# Designing a nanobody against the putative monooxygenase ydhR

The target was the putative monooxygenase ydhR from Pseudonocardia, or possibly one domain of it.

Target sequence: MAAMQTFVITFRLHDMTDDGYRALRDELAPAFAELPGLLATVWLADAATGTFGGVHLFTDTGAADAFAESRLFRTVVLCPHLADLRVQRFTVDETTTRRTQPGIRIVPTGAITLWPTAGTRSG

Starting nanobody, numbered sequentially along the chain: EVQLVESGGGLVQPGGSLRLSCVGSGRTFSISNMGWYRQAPGQEPEFLARITFTERIDYADSVKGRFTISRDLAKSTVYLQMDYLKPEDTAVYYCNARILPTGTDAWGQGTQVTVSS

Predicted complex (target, then binder):
Amino acid sequence: MAAMQTFVITFRLHDMTDDGYRALRDELAPAFAELPGLLATVWLADAATGTFGGVHLFTDTGAADAFAESRLFRTVVLCPHLADLRVQRFTVDETTTRRTQPGIRIVPTGAITLWPTAGTRSG
Amino acid sequence: EVQLVESGGGLVQPGGSLRLSCVGSGRTFSISNMGWYRQAPGQEPEFLARITFTERIDYADSVKGRFTISRDLAKSTVYLQMDYLKPEDTAVYYCNARILPTGTDAWGQGTQVTVSS
């Protein structure tokens, strides 16, 4: 339970308008933000290949396991509009990761973040 | 596409309760935002409640505290529990599905609720 975990989830869009994907992200984002033990999510886009996704960082294996068993996860992986879906899970090399984070800031909405939440925002 | 069928309407006395059901079908039901609306004769349609596919819930002020929306994905069903019913709740009640990927709506046929002594 002590090791930080990350999921890399990628997919292509199928039978979905640009506004539809935006609406989907607008509903998914608060649901991810409320996940117990989520530290950060980085949303991905590659217009050249039409590939999208997210990198989701969790505080420990328990939080990652709970996400993998969650209804949110099932909804994403079973969505017929997310084609070629790929899920990869990694244990985070925390020492090296900590040494390479000085420029990353996540503006908090009450979630656990890699950056202090109150009174220290940059940007 | 999504198809919706409402049930559970009827005649009830003031102060009573009813539970409406909306059974959905189609491959995109699980990623649809579901809602309940009503329309009384001569009135504009009124939003009542919404539950998103991520289970976030909103209520209209007129029904907050009396109506409860819930969802059972295993049964492809959305419910509206209506308590402390008043004569002004008399209307045809409609279930709606907003299919987010395509931005389209599906509507049920409506079910009549009548609150009268």

All structures and binding effects described here were computed, not measured.

## Step 1: CDR2 and CDR3

Versus the starting design, the F53->L, G103->N variant was predicted to be the stronger binder. F53 had lain against target L24, E27, L28 and T75, with a backbone hydrogen bond to R71; the smaller leucine kept only T75. G103 had made no lasting contact, whereas asparagine hydrogen-bonded to target D19 and touched A23. Binder N33 also gained a hydrogen bond to target E27, while framework L73 left target R71. The new polar contacts may have outweighed the lost packing. This variant became the template, the design on which further replacements were made.

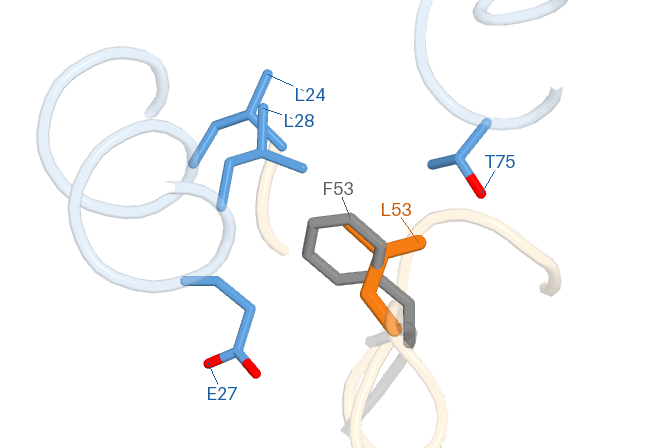
F53->L near target L24, E27, L28 and T75, with the old side chain gray, the new one orange and target residues blue. These views use one predicted model apiece and draw its polar contacts as dashes; the text follows the consensus of the predictions, so the two can differ.

## Step 2: CDR3

With L100->R and N103->R, the nanobody was predicted to bind much more loosely than the template. L100 had rested on target A23 and E27, and N103 had bonded to target D19. The variant could not be placed reliably. Despite the nearby acids, arginines may have been too long to fit against this helix.

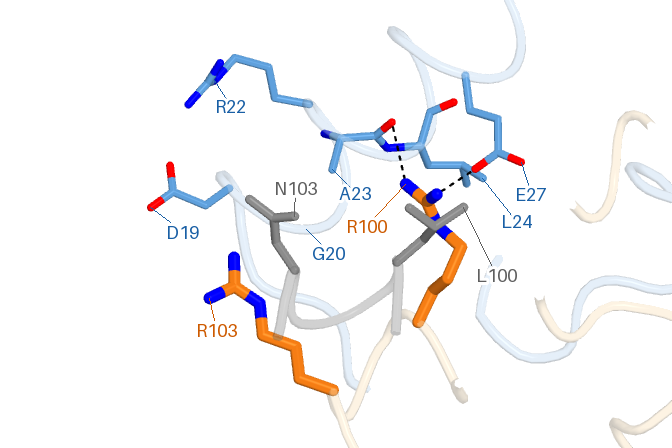
L100->R and N103->R near target D19, A23 and E27.

## Step 3: CDR2 and CDR3

For L53->A with L100->I, computed binding was far weaker than the template's. A53 gave up target T75 and formed backbone hydrogen bonds to E27 and R71. I100 added target L24 to the leucine's A23 and E27. Binder T54 took up bonds to target E27 as N33 lost its own. Shortening residue 53 may have removed useful nonpolar bulk and shifted the loop.

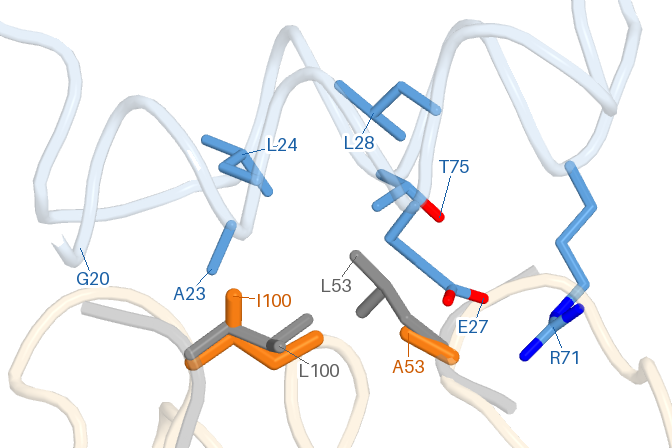
L53->A and L100->I near target A23, L24, E27 and T75.

## Step 4: CDR1

Against the template, the R27->I, I31->F variant was probably the weaker binder. Binder position 27 made no sustained contact with either side chain. F31 exchanged the isoleucine's contact with target H81 for T75, C79 and P80, so reaching more of the surface brought no evident benefit.

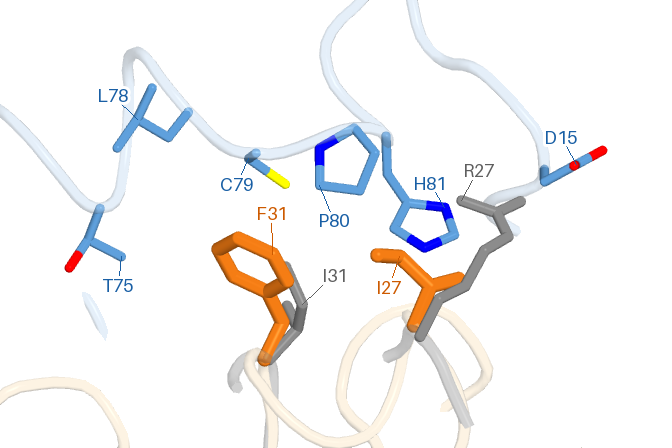
R27->I and I31->F near target D15, C79, P80 and H81.

## Step 5: CDR2

Replacing T54->V and E55->W was predicted to loosen binding. Valine touched target A31 just as threonine had. Tryptophan stayed against target R71 but, being uncharged, could not keep the glutamate's salt bridge, a plausible source of the loss.

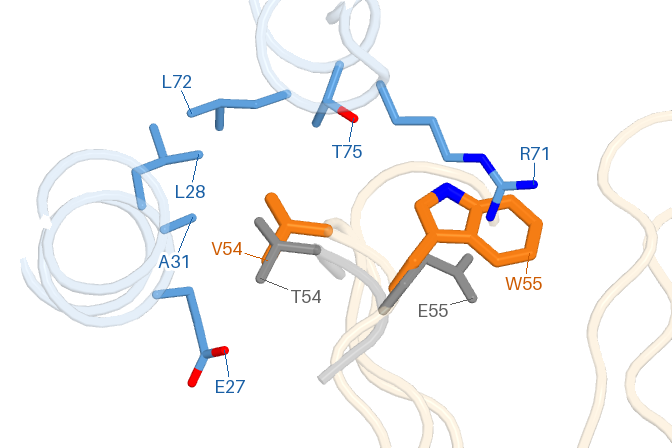
T54->V and E55->W near target A31 and R71.

## Step 6: CDR2 and CDR3

The modelled binding of the L53->I, L100->S variant fell far below the template's. The leucines had covered target T75, A23 and E27, and no trustworthy arrangement emerged without them. Serine offers little nonpolar surface, and isoleucine branches closer to the backbone than leucine; either could have mattered.

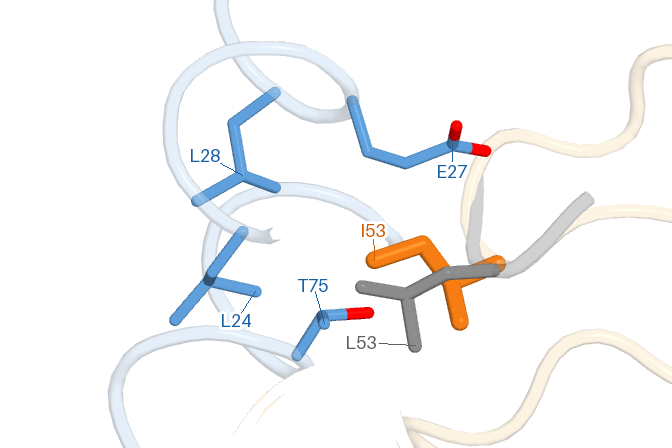
L53->I near target L24, E27, L28 and T75.

## Step 7: CDR2 and CDR3

Versus the template, the T52->R, T102->Y variant was probably the stronger binder. T52 had simply touched target E27, and arginine added a salt bridge. T102 had only grazed target T17 and G20, while the longer tyrosine lay against D15 and hydrogen-bonded to it. Each replacement thus gave a target acid a partner, though their separate effects were unknown. This variant became the template.

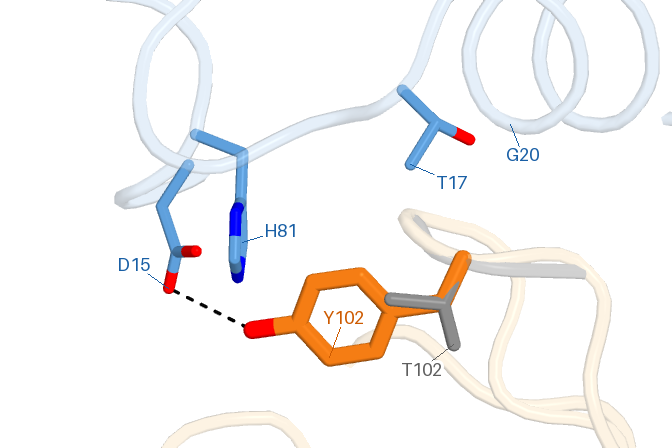
T102->Y near target D15, T17, G20 and H81.

## Step 8: CDR3

With L100->Y and P101->M, predicted binding was much looser. Y100 added target L24 and a hydrogen bond to E27. M101 kept the proline's contacts with target M16 and H81 and its backbone bonds to T17. In CDR2, R52 lost its packing against target E27, and L53 moved from target T75 to L28. These contacts did not explain so large a drop, though proline may have been stiffening the loop.

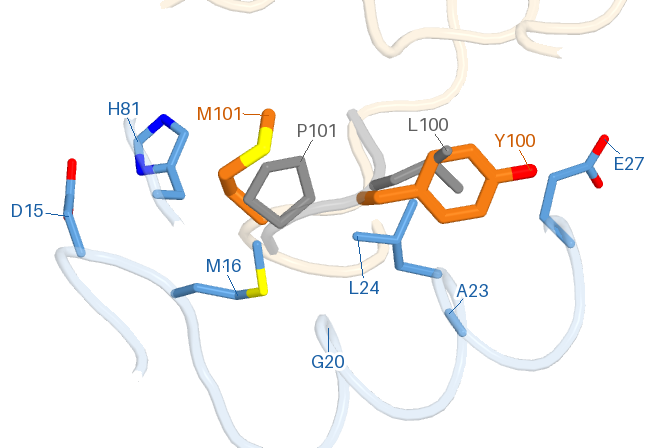
L100->Y and P101->M near target M16, L24, E27 and H81.

## Step 9: CDR1 and CDR2

For T28->Q with T54->S, computed binding was far weaker than the template's. T28 had touched target H81, and T54 had touched target A31. The variant had no dependable binding geometry, which left the cause of the loss unclear.

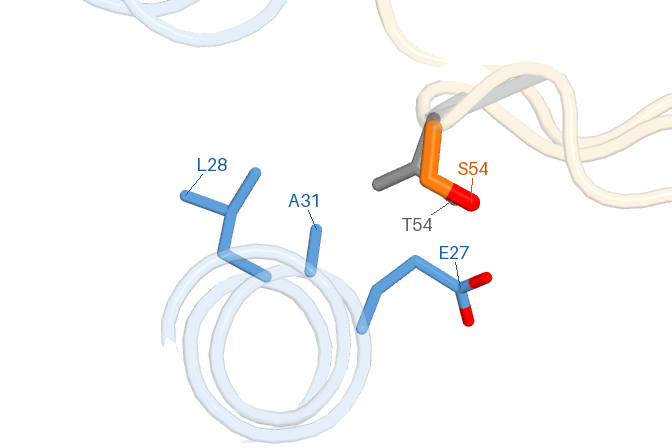
T54->S near target E27, L28 and A31, with the variant laid onto the earlier design's pose.

## Step 10: CDR3

The Y102->L, N103->Q variant was predicted to be a much weaker binder than the template. L102 touched target D15 and H81, and Q103 touched D19 and G20, but the hydrogen bonds to both aspartates were gone. Binder L100 also lost target A23, and L53 shifted from target T75 to L28. Leucine has no side-chain donor, and glutamine's extra length may have misplaced its amide.

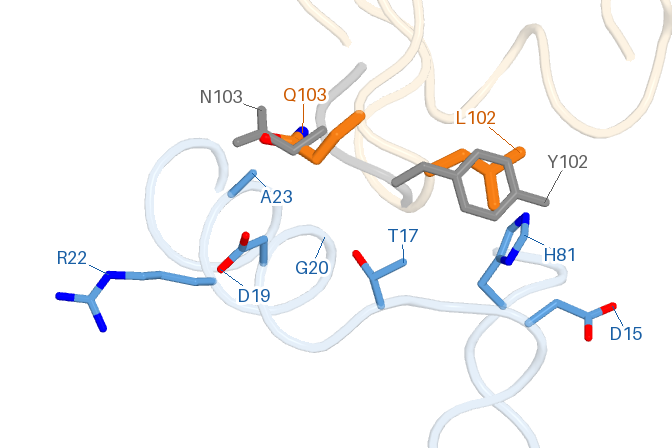
Y102->L and N103->Q near target D15, D19, G20 and H81.

## Step 11: CDR1 and CDR3

With N33->S and N103->F, the nanobody was expected to bind far more loosely. The asparagines had hydrogen-bonded to target E27 and D19, respectively, and the variant's position on the target was uncertain. Serine may have been too short to reach, and a phenyl ring cannot donate such a bond.

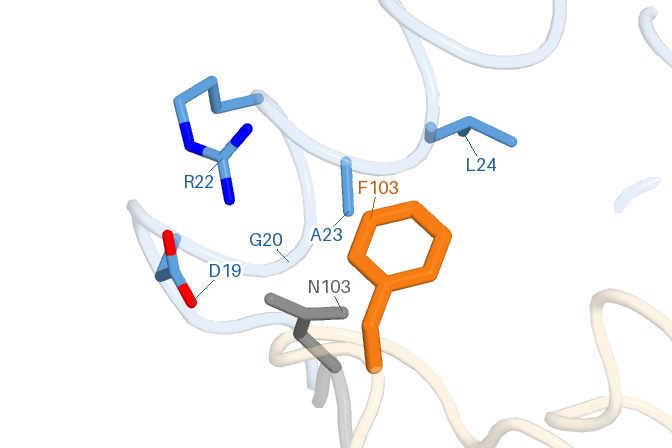
N103->F near target D19, G20 and A23, with the variant laid onto the earlier design's pose.

## Step 12: CDR2 and CDR3

For R52->Y with Y102->K, modelled binding was far below the template's, and no credible complex was obtained. Tyrosine could not reproduce R52's salt bridge to target E27. Lysine could in principle pair with target D15, but lacked the ring that Y102 had laid against it.

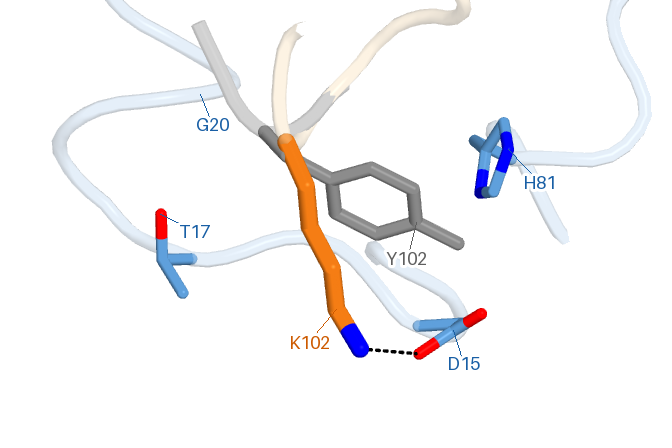
Y102->K near target D15, T17, G20 and H81.

## Step 13: all three CDRs

Versus the template, the T28->G, R56->Y, L100->I variant was probably the stronger binder. R56 had only brushed target P30 and E34; tyrosine settled against A31 and E34 and hydrogen-bonded to the latter. I100 again added target L24. G28 largely withdrew from target H81, while neighboring binder R27 gained a salt bridge to target D15, perhaps helped by glycine's flexibility.

No single replacement could be credited, but the presence of I100 here suggested that A53 had been the liability in step 3. This variant became the template.

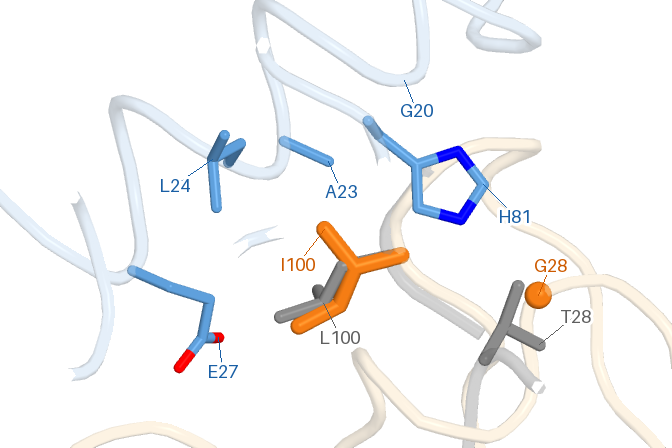
T28->G and L100->I near target A23, L24, E27 and H81.

## Step 14: CDR1 and CDR3

Combining G28->F, I100->R and Y102->L was predicted to loosen binding greatly, and the variant could not be positioned with confidence. G28 had scarcely met target H81, but I100 had covered target A23, L24 and E27, and Y102 had bonded to D15. As in step 2, a long, charged residue may have suited position 100 poorly.

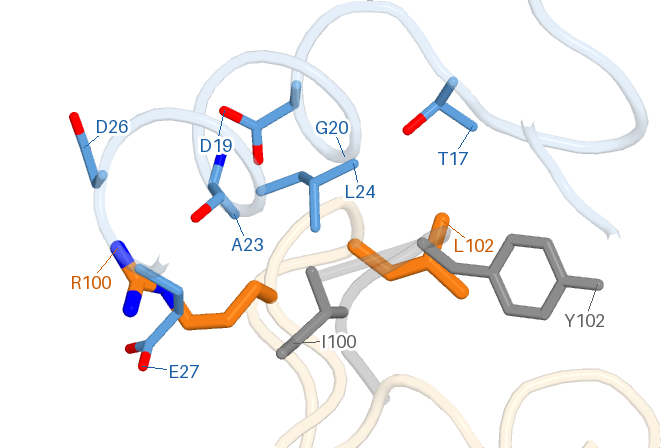
I100->R and Y102->L near target T17, A23, L24 and E27, with the variant laid onto the earlier design's pose.

## Step 15: CDR1 and CDR3

For I31->F with Y102->Q, computed binding was far weaker than the template's. F31 kept target C79 and P80 but lost H81, echoing step 4. Q102 bonded to the backbone of target D15 without the tyrosine's packing. A regained salt bridge between binder E55 and target R71 apparently did not compensate.

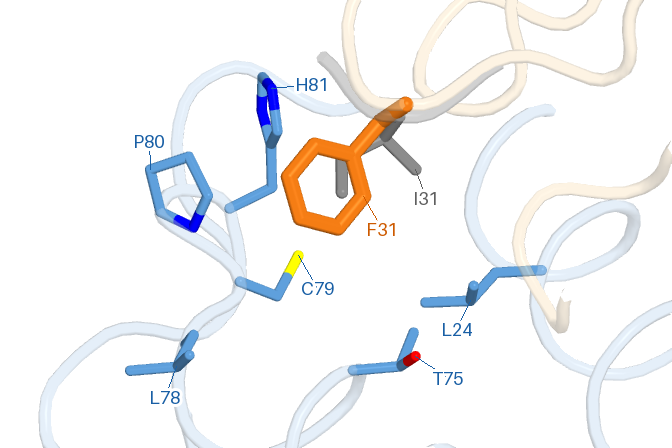
I31->F near target C79, P80 and H81.

## Step 16: CDR1 and CDR3

The R27->D, Y102->H variant was probably a much weaker binder than the template. Both original residues had engaged target D15, by a salt bridge and a hydrogen bond, respectively. No reliable placement was found. Aspartate could have repelled D15, and histidine has a shorter reach than tyrosine.

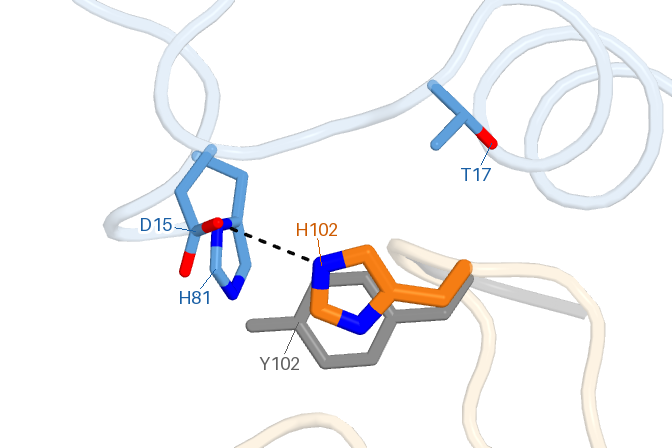
Y102->H near target D15, T17 and H81.

## Step 17: CDR1 and CDR3

With I31->L and Y102->E, predicted binding was looser. L31 retained target C79 and H81 but lost P80. E102 left target D15, as like charges might, and only skimmed T17. Binder L53 moved from target T75 to E27, which I100 no longer touched.

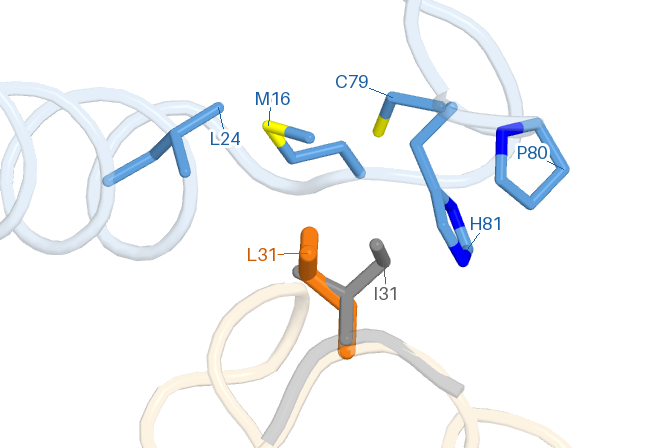
I31->L near target C79, P80 and H81.

## Step 18: CDR1 and CDR2

For S30->D, L53->G and Y56->F, modelled binding was far weaker than the template's, with no well-defined complex. S30 had made only glancing contact with target P80. Glycine removed the side chain that had met target T75, and phenylalanine lacked the hydroxyl for bonding to target E34, so several causes were possible.

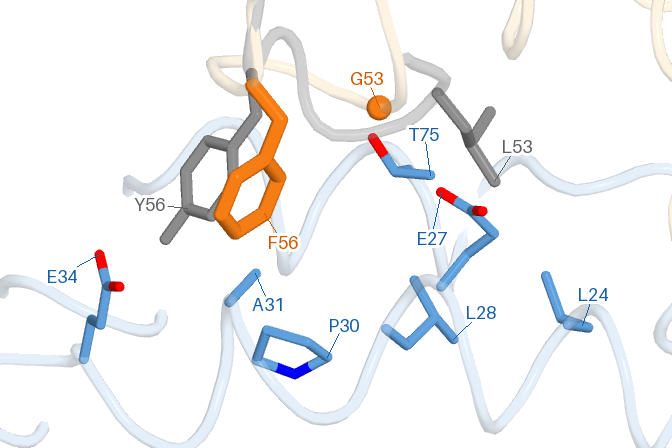
L53->G and Y56->F near target A31, E34 and T75, with the variant laid onto the earlier design's pose.

## Step 19: CDR3

Versus the template, the I100->L, Y102->T variant was predicted to be much the weaker binder. Both replacements restored starting residues. L100 lost target L24, and T102 gave up target D15 for faint contact with T17 and G20, while binder N33 gained packing against target E27. The result supported I100 and Y102 as a pair without separating them.

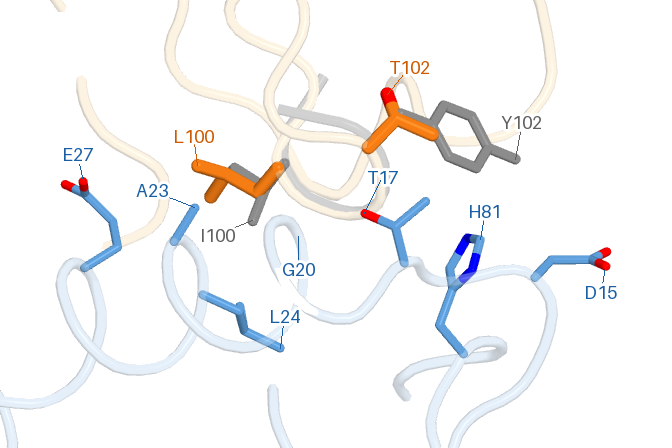
I100->L and Y102->T near target D15, T17, L24 and E27.

## The resulting design

The best design was the template from step 13, carrying T28->G, T52->R, F53->L, R56->Y, L100->I, T102->Y and G103->N. It was predicted to bind far better than the starting nanobody, through a confidently modelled interface.

Final sequence: EVQLVESGGGLVQPGGSLRLSCVGSGRGFSISNMGWYRQAPGQEPEFLARIRLTEYIDYADSVKGRFTISRDLAKSTVYLQMDYLKPEDTAVYYCNARIIPYNTDAWGQGTQVTVSS

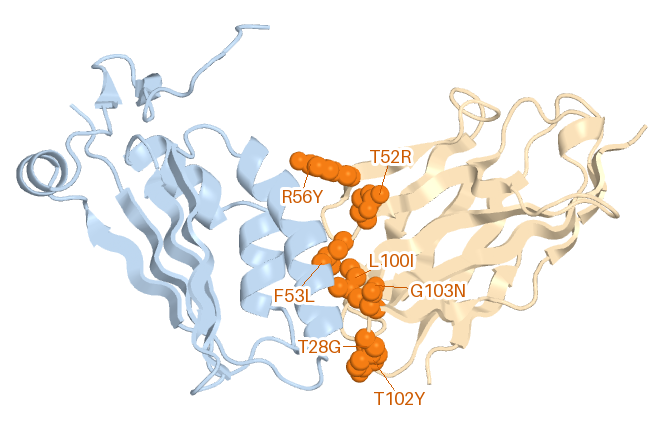
The whole final complex, with the target pale blue, the binder pale orange and side chains that differ from the start shown as orange spheres.

## What the target wanted from a binder

The predictions favored well-placed partners for the target's acidic residues. Target D15 paired with binder R27 and Y102, D19 with N103, E27 with N33 and R52, and E34 with Y56. Charge alone seemed insufficient, since variants with arginine at 100 or 103, or lysine at 102, fared poorly. Reach and shape appeared to matter too.

Between these polar contacts, the predictions favored compact side chains: binder I100 against target A23 and L24, L53 against T75, T54 against L28 and A31, and I31 against C79, P80 and H81. Binder P101 met target M16 and H81 while its backbone bonded to T17, and E55 lay against target R71.

The predictions argued against giving up Y102 or N103, shrinking L53, putting phenylalanine at 31, placing serine or large residues at 100, and bringing acids near target D15. Because every step combined replacements, these preferences remained inferences, best supported where a pattern recurred, as at binder positions 102 and 103.